# A nanobody against the helical face of a MarR-type protein

The surface covered by this nanobody was mostly helical, a small hydrophobic patch of valine, methionine and alanine among charged and polar side chains. It belonged to an HTH marR-type domain-containing protein.

Target sequence: MRATNGGFLISQVKQVQGRVFDAMLQEAGIEEFNGAQGRILYILWQEDNLPIVELSRRTGLAKTTLTGMLDRMEEKGILERRFDKKDRRQVRIILSDKARELNDKYNQVSDAMNERFYRGFTDSEIKQFEETLERILRNLTQE

Starting nanobody: DVQLQASGGGSVQAGGSLRLSCVASQNVLDFLFMGWYRQVPGSQRERVALIIGSSLSEAGSVEGRFTISRDNAKNSIYLQMNNLKPEDSAVYYCRAKGLDDYWGQGTQVTVSS

Modelled complex:
């Protein structure tokens, strides 16, 4: 078997990207949440009122980790939990108006992060890279 | 070593305009963000404008009178200041954040009534 380093590199990229993105958010005046919490909001900005299990699937976070993050975000008034009327075993997550107002600025910071992240890449290289990451994700999750 | 050279300050009457310049000794795209700050004696520095990447540029709470811009070919950022008021009088500093935090030497803006 050939020696590989991809898993280690993914961990390093995630750590460094997280630190850089948090610095950009803070300087832009977004103090209500950090970059990790911002990824949850990004999904909810695309589709609000999602079950926690679906958020766990889309974020790749274990449900226990996600629940802790949602607790802190709800405490800050960024989102709220509601039981589903048709399935009381299911808890749904709904954005606050405060969080909805931050969408545009978050997207501007995210675009700036992507410019730095992919600096020097062609569109073809980006597409190939993201497709490869998706294949790995499917291998690890059987989706 | 990174150097930031601020210039373009001076004296103007109220209602006038000034354009501040900040030239960096390296490619301005290598910084995480750049901005303009101002300070009056006895106060802390106040951010007046920020630029992050290509997608975010904003001038703070100066009622839309200031505009930040960047010229990548000249390794520079600018602050266009219109309809100046006496309360805009301050030393204006440019800042660049990379691995370290870099500040220019400042340029004095004085607005007389």

Nothing here was measured; every structure and outcome was computed. Numbering runs sequentially along each chain, without an antibody scheme.

At the start, the binder's CDR1 lay against target Val20, Arg116 and Arg119, while CDR2 covered target Met24 and the stretch from Lys105 to Glu115. Binder Phe33, Tyr37, Arg47, Leu50 and Arg95 surrounded target Glu27. Every substitution below was in the binder, made on the best design so far.

## CDR2 and the hydrophobic patch

We begin with Ser55→Gly in CDR2, which the calculation disfavored. Serine had hydrogen-bonded to target Gln108 through its backbone and to Glu115 through its hydroxyl. With glycine, the binder could not be placed reliably. Losing the side chain probably removed a polar anchor and loosened the loop.

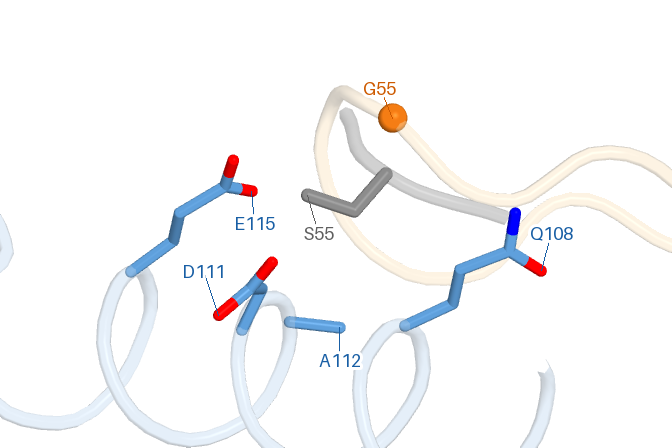
Ser55→Gly, with the old side chain in gray, the new residue in orange, and target Gln108, Asp111, Ala112 and Glu115 in blue. Throughout, dashed lines are the polar contacts of just the one model drawn; the text goes by what most predictions agree on, which may be fewer bonds.

With Ile52→Met in CDR2 and Gly98→Asn in CDR3, computed binding went up sharply. Isoleucine had rested on target Met24 and Ala112, and the longer, flexible methionine also reached Val109. Binder Ser55 gained hydrogen bonds to the target backbone at Gln108 and Ala112. Asn98 only grazed target Arg116, where glycine had made no lasting contact. Better filling of the hydrophobic patch was a plausible explanation, though neither substitution was tested alone. Both were carried forward.

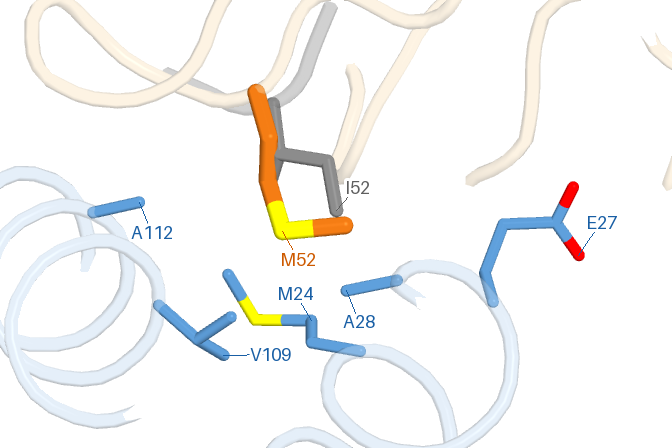
Ile52→Met among target Met24, Glu27, Ala28, Val109 and Ala112.

## The polar rim

The next variant paired Leu29→Phe in CDR1 with Arg95→Gly in CDR3, and computed binding hardly moved. Position 29 kept its hydrogen bond to target Arg119, made through the backbone. The salt bridge from Arg95 to target Glu27 disappeared, while binder Asn98 gained a hydrogen bond to target Arg116, perhaps in compensation. The pair was not kept.

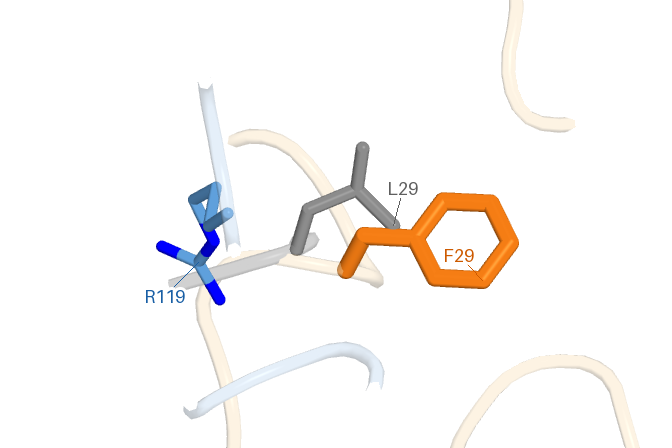
Leu29→Phe beside target Arg119.

Ser54→Asn with Leu56→Val, both in CDR2, was strongly disfavored. Ser54 had held target Glu115 through backbone and hydroxyl, and Leu56 had leaned on target Gln108. No dependable binding geometry emerged. Asparagine may have been too large for the serine's place, or valine too short to replace leucine.

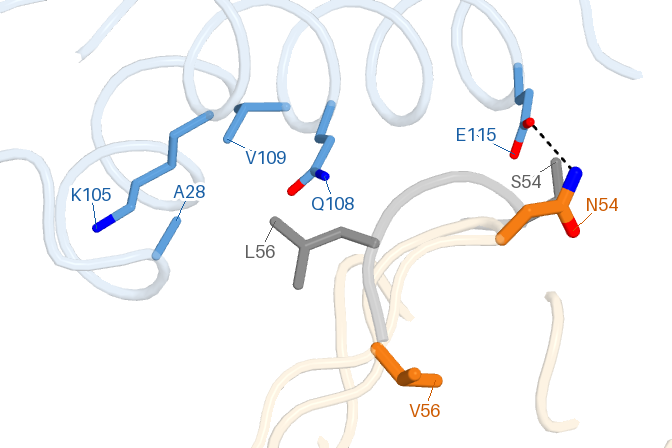
Ser54→Asn and Leu56→Val near target Lys105, Gln108, Val109 and Glu115.

Combining Leu29→Tyr with Arg95→Ile sent computed binding down. Tyrosine kept the backbone bond to target Arg119 and added packing against it, but isoleucine offered nothing to target Glu27. Binder Leu50 also left target Ala28, and Ser55 lost its bonds to the target backbone. Since glycine at 95 had been tolerated, these wider changes may have mattered more than the missing salt bridge.

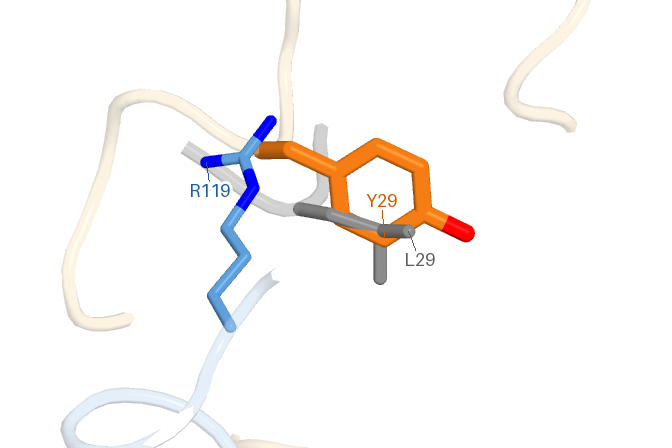
Leu29→Tyr beside target Arg119.

Leu29→Tyr then appeared with Glu58→Tyr in CDR2, and computed binding fell steeply. Leu29 had bonded to target Arg119 and Glu58 had formed a salt bridge with target Lys105, but this variant's placement was uncertain. Tyr29 had just been compatible with a defined complex, so suspicion fell on the loss of the negative charge.

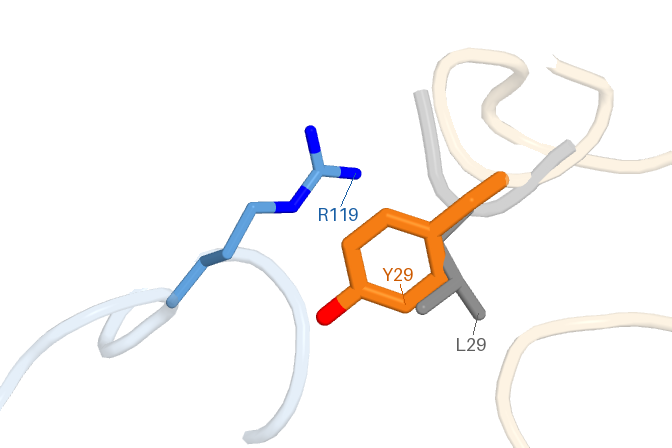
Leu29→Tyr in this pairing, with target Arg119.

## CDR1, CDR3 and their neighbors

The calculation strongly disfavored Leu32→Tyr in CDR1 with Leu56→Gln. Tyrosine touched target Val20 and Arg116, as leucine had. Gln56, however, lost contact with target Gln108, and neighboring Ser55 lost its hydrogen bonds to that residue. A new backbone bond from Leu29 to target Arg116 apparently did not compensate. Either the bulkier ring or the polar glutamine could have unseated CDR2.

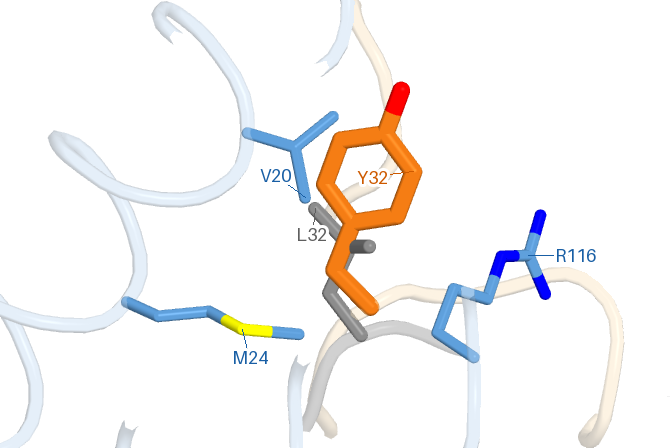
Leu32→Tyr with target Val20, Met24 and Arg116.

Lys97→Asn, alone in CDR3, was favored. It removed a positive charge, but neither residue touched the target consistently, so the contacts did not explain the gain. This variant became the best design so far.

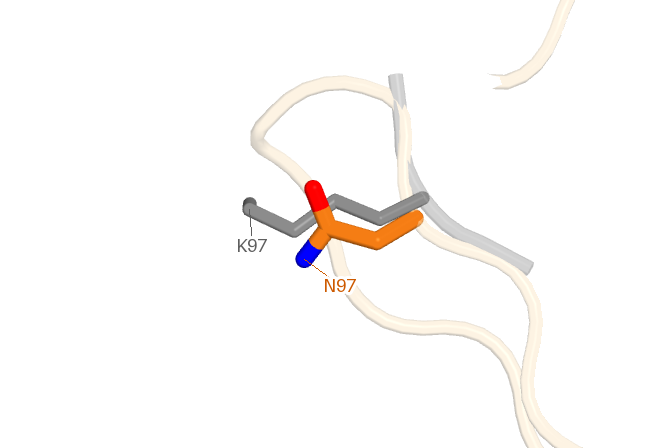
Lys97→Asn, with no target residue close enough to draw.

Phe33→Tyr in CDR1 and Leu99→Gln in CDR3 left computed binding about level. Either aromatic ring lay against target Glu27. Gln99 traded leucine's faint contacts with target Arg19, Val20 and Ala23 for a hydrogen bond to Arg19, seemingly an even exchange. Neither substitution was retained.

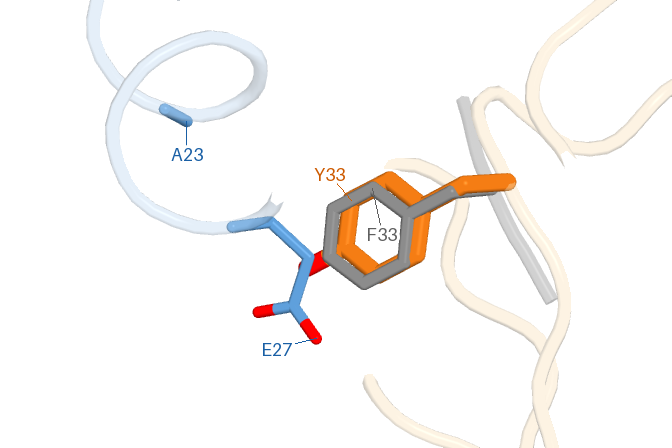
Phe33→Tyr beside target Ala23 and Glu27.

## The CDR2 turn at target Glu115

For Asn27→Glu in CDR1 with Ser54→Tyr, computed binding dropped a long way. Asn27 had only brushed target Arg119, whereas Ser54 had hydrogen-bonded to target Glu115. The variant found no convincing position on the target. As with asparagine earlier, a larger residue at 54 may have crowded a close polar contact.

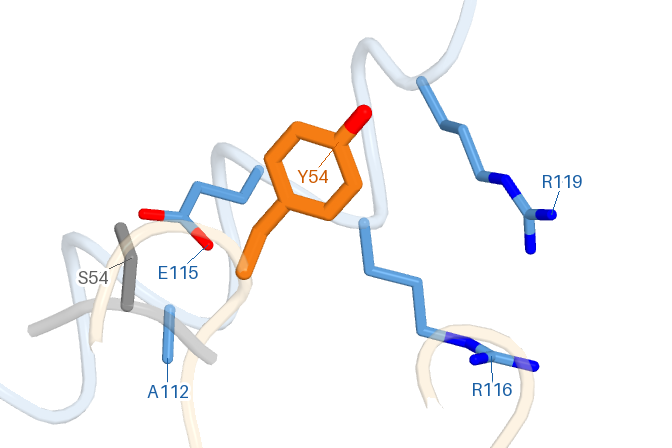
Ser54→Tyr laid onto the earlier design's pose, with target Ala112, Glu115, Arg116 and Arg119.

Phe33→Asn together with Gly53→Asn in CDR2 was heavily disfavored. Phe33 had covered target Glu27, and Gly53 had sat just within reach of target Ala112 and Glu115. The new complex was too uncertain to read. Removing the ring could have cost packing, and adding a side chain at 53 could have distorted the turn.

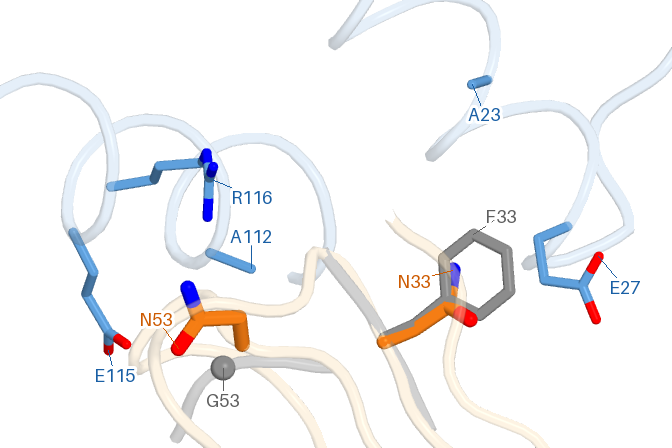
Phe33→Asn and Gly53→Asn laid onto the earlier design's pose, near target Ala23, Glu27, Ala112 and Glu115.

When Gly53→Ser came with Leu56→Gln, computed binding again went far down. Glycine's light contacts and leucine's packing on target Gln108 gave way to no trustworthy arrangement. Even serine may have been too much at 53, although Gln56 had already featured in a strongly disfavored variant.

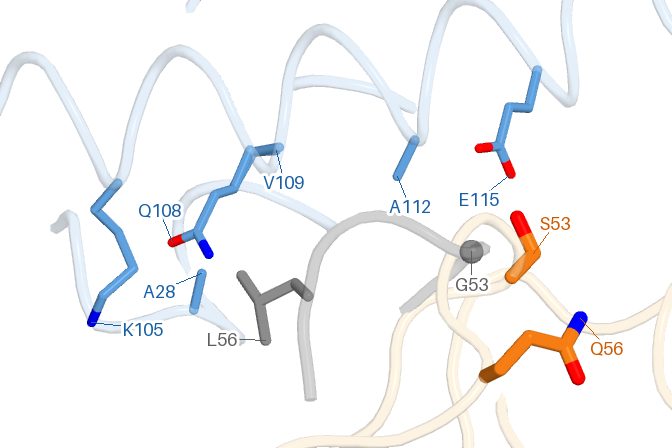
Gly53→Ser and Leu56→Gln laid onto the earlier design's pose, near target Gln108, Val109, Ala112 and Glu115.

## From target Met24 to Arg119

Phe31→Pro and Leu32→Gln, adjacent in CDR1, lowered computed binding greatly. Position 31 still skimmed target Arg116, and Gln32 added target Met24 to leucine's contacts. Binder Phe33 gained packing on target Ala23 and Met24, and Asp30 a salt bridge to Arg116. But the backbone bonds from Leu29 to target Arg119 and from Ser55 to target Gln108 vanished, as did Arg47's salt bridge to target Glu27. Proline's rigidity, or an amide on the hydrophobic patch, may have shifted the binder.

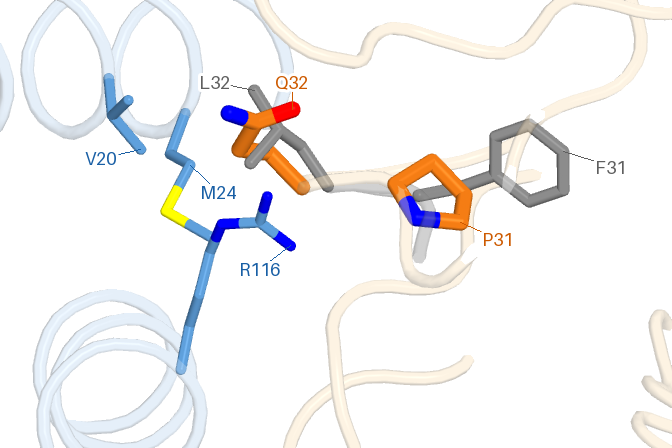
Phe31→Pro and Leu32→Gln with target Val20, Met24 and Arg116.

Asn27→Thr and Leu32→Ala, also in CDR1, raised computed binding. Threonine, like asparagine, scarcely met target Arg119. Alanine gave up target Val20 and Arg116 for Met24. Binder Phe33 settled onto target Ala23 and Met24, and Arg47 onto Glu27, while Met52 left target Ala112. A small residue at 32 perhaps allowed a closer fit, though Phe33's gains could not be the whole story, having also occurred in the preceding variant. Both substitutions were carried forward.

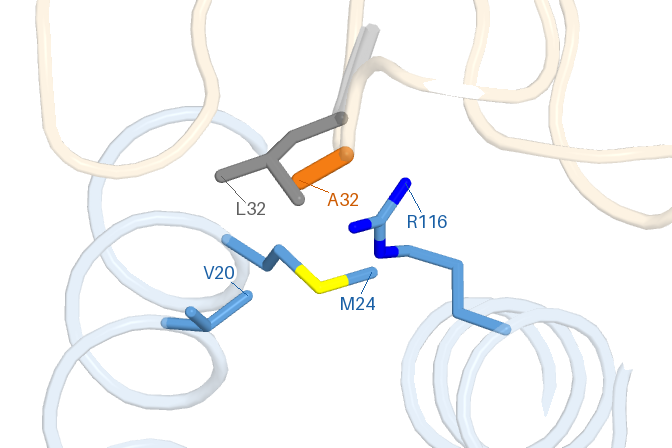
Leu32→Ala with target Val20, Met24 and Arg116.

Thr27→Asp with Ser55→Asn made little difference to the calculation. Aspartate turned a glancing contact with target Arg119 into a salt bridge. Asn55 kept its own backbone bond to target Gln108 but lost serine's packing and bonds to the target backbone. Gain and loss may have cancelled, and the best design so far stood.

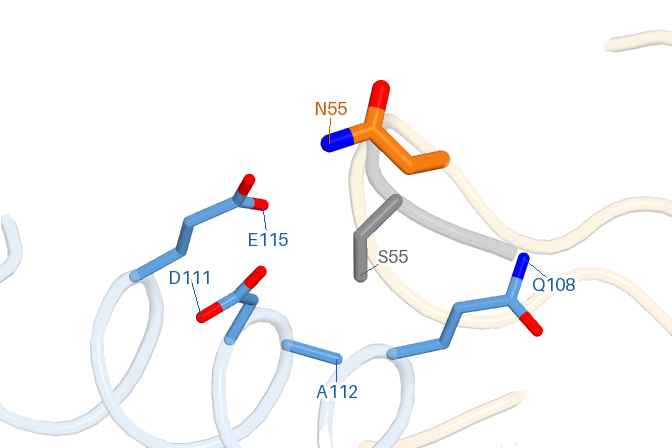
Ser55→Asn near target Gln108, Asp111, Ala112 and Glu115.

Leu29→Glu with Leu56→Ile was disfavored. Glutamate replaced leucine's packing on target Arg119 with a salt bridge and a backbone bond. Ile56, though, lost target Gln108, Ser55 lost its backbone bond there, and binder Leu50 and Met52 left target Ala28. Isoleucine branches closer to the backbone than leucine, which may have disturbed CDR2 more than the charge pair could repay.

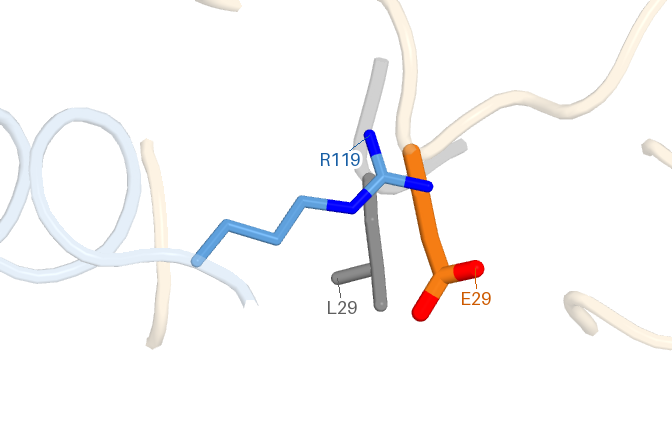
Leu29→Glu beside target Arg119.

## The whole interface

The best design overall carried Asn27→Thr, Leu32→Ala, Ile52→Met, Lys97→Asn and Gly98→Asn. Its computed binding was far above the start, and its interface was predicted with confidence.

Final nanobody: DVQLQASGGGSVQAGGSLRLSCVASQTVLDFAFMGWYRQVPGSQRERVALIMGSSLSEAGSVEGRFTISRDNAKNSIYLQMNNLKPEDSAVYYCRANNLDDYWGQGTQVTVSS

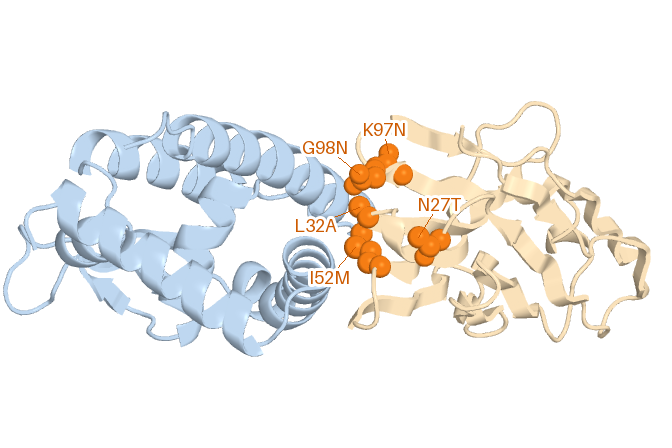
The final complex, with the target pale blue, the binder pale orange and the substituted side chains as orange spheres.

So what did this target want? At the center, the predictions favored flexible, hydrophobic Met52 over target Met24, Ala28 and Val109, alongside a small Ala32 and an aromatic ring at 33. Binder Tyr37, Arg47 and Leu50 enclosed target Glu27, with Arg95 apparently less essential. At the rim, the favored designs kept acidic Asp30 and Glu58 opposite target Arg119 and Lys105, while variants with extra salt bridges to Arg119 brought no net gain. Away from direct contact, asparagine was preferred to lysine at 97.

CDR2 appeared the most demanding part. Although most substitutions came in pairs, the predictions favored keeping Gly53, a small hydrogen-bonding Ser54 at target Glu115, and a small polar residue at 55 with Leu56 against target Gln108. They argued against added bulk at 53 or 54, glycine at 55, large polar residues at 32, and replacing Leu56 even with its close chemical relatives.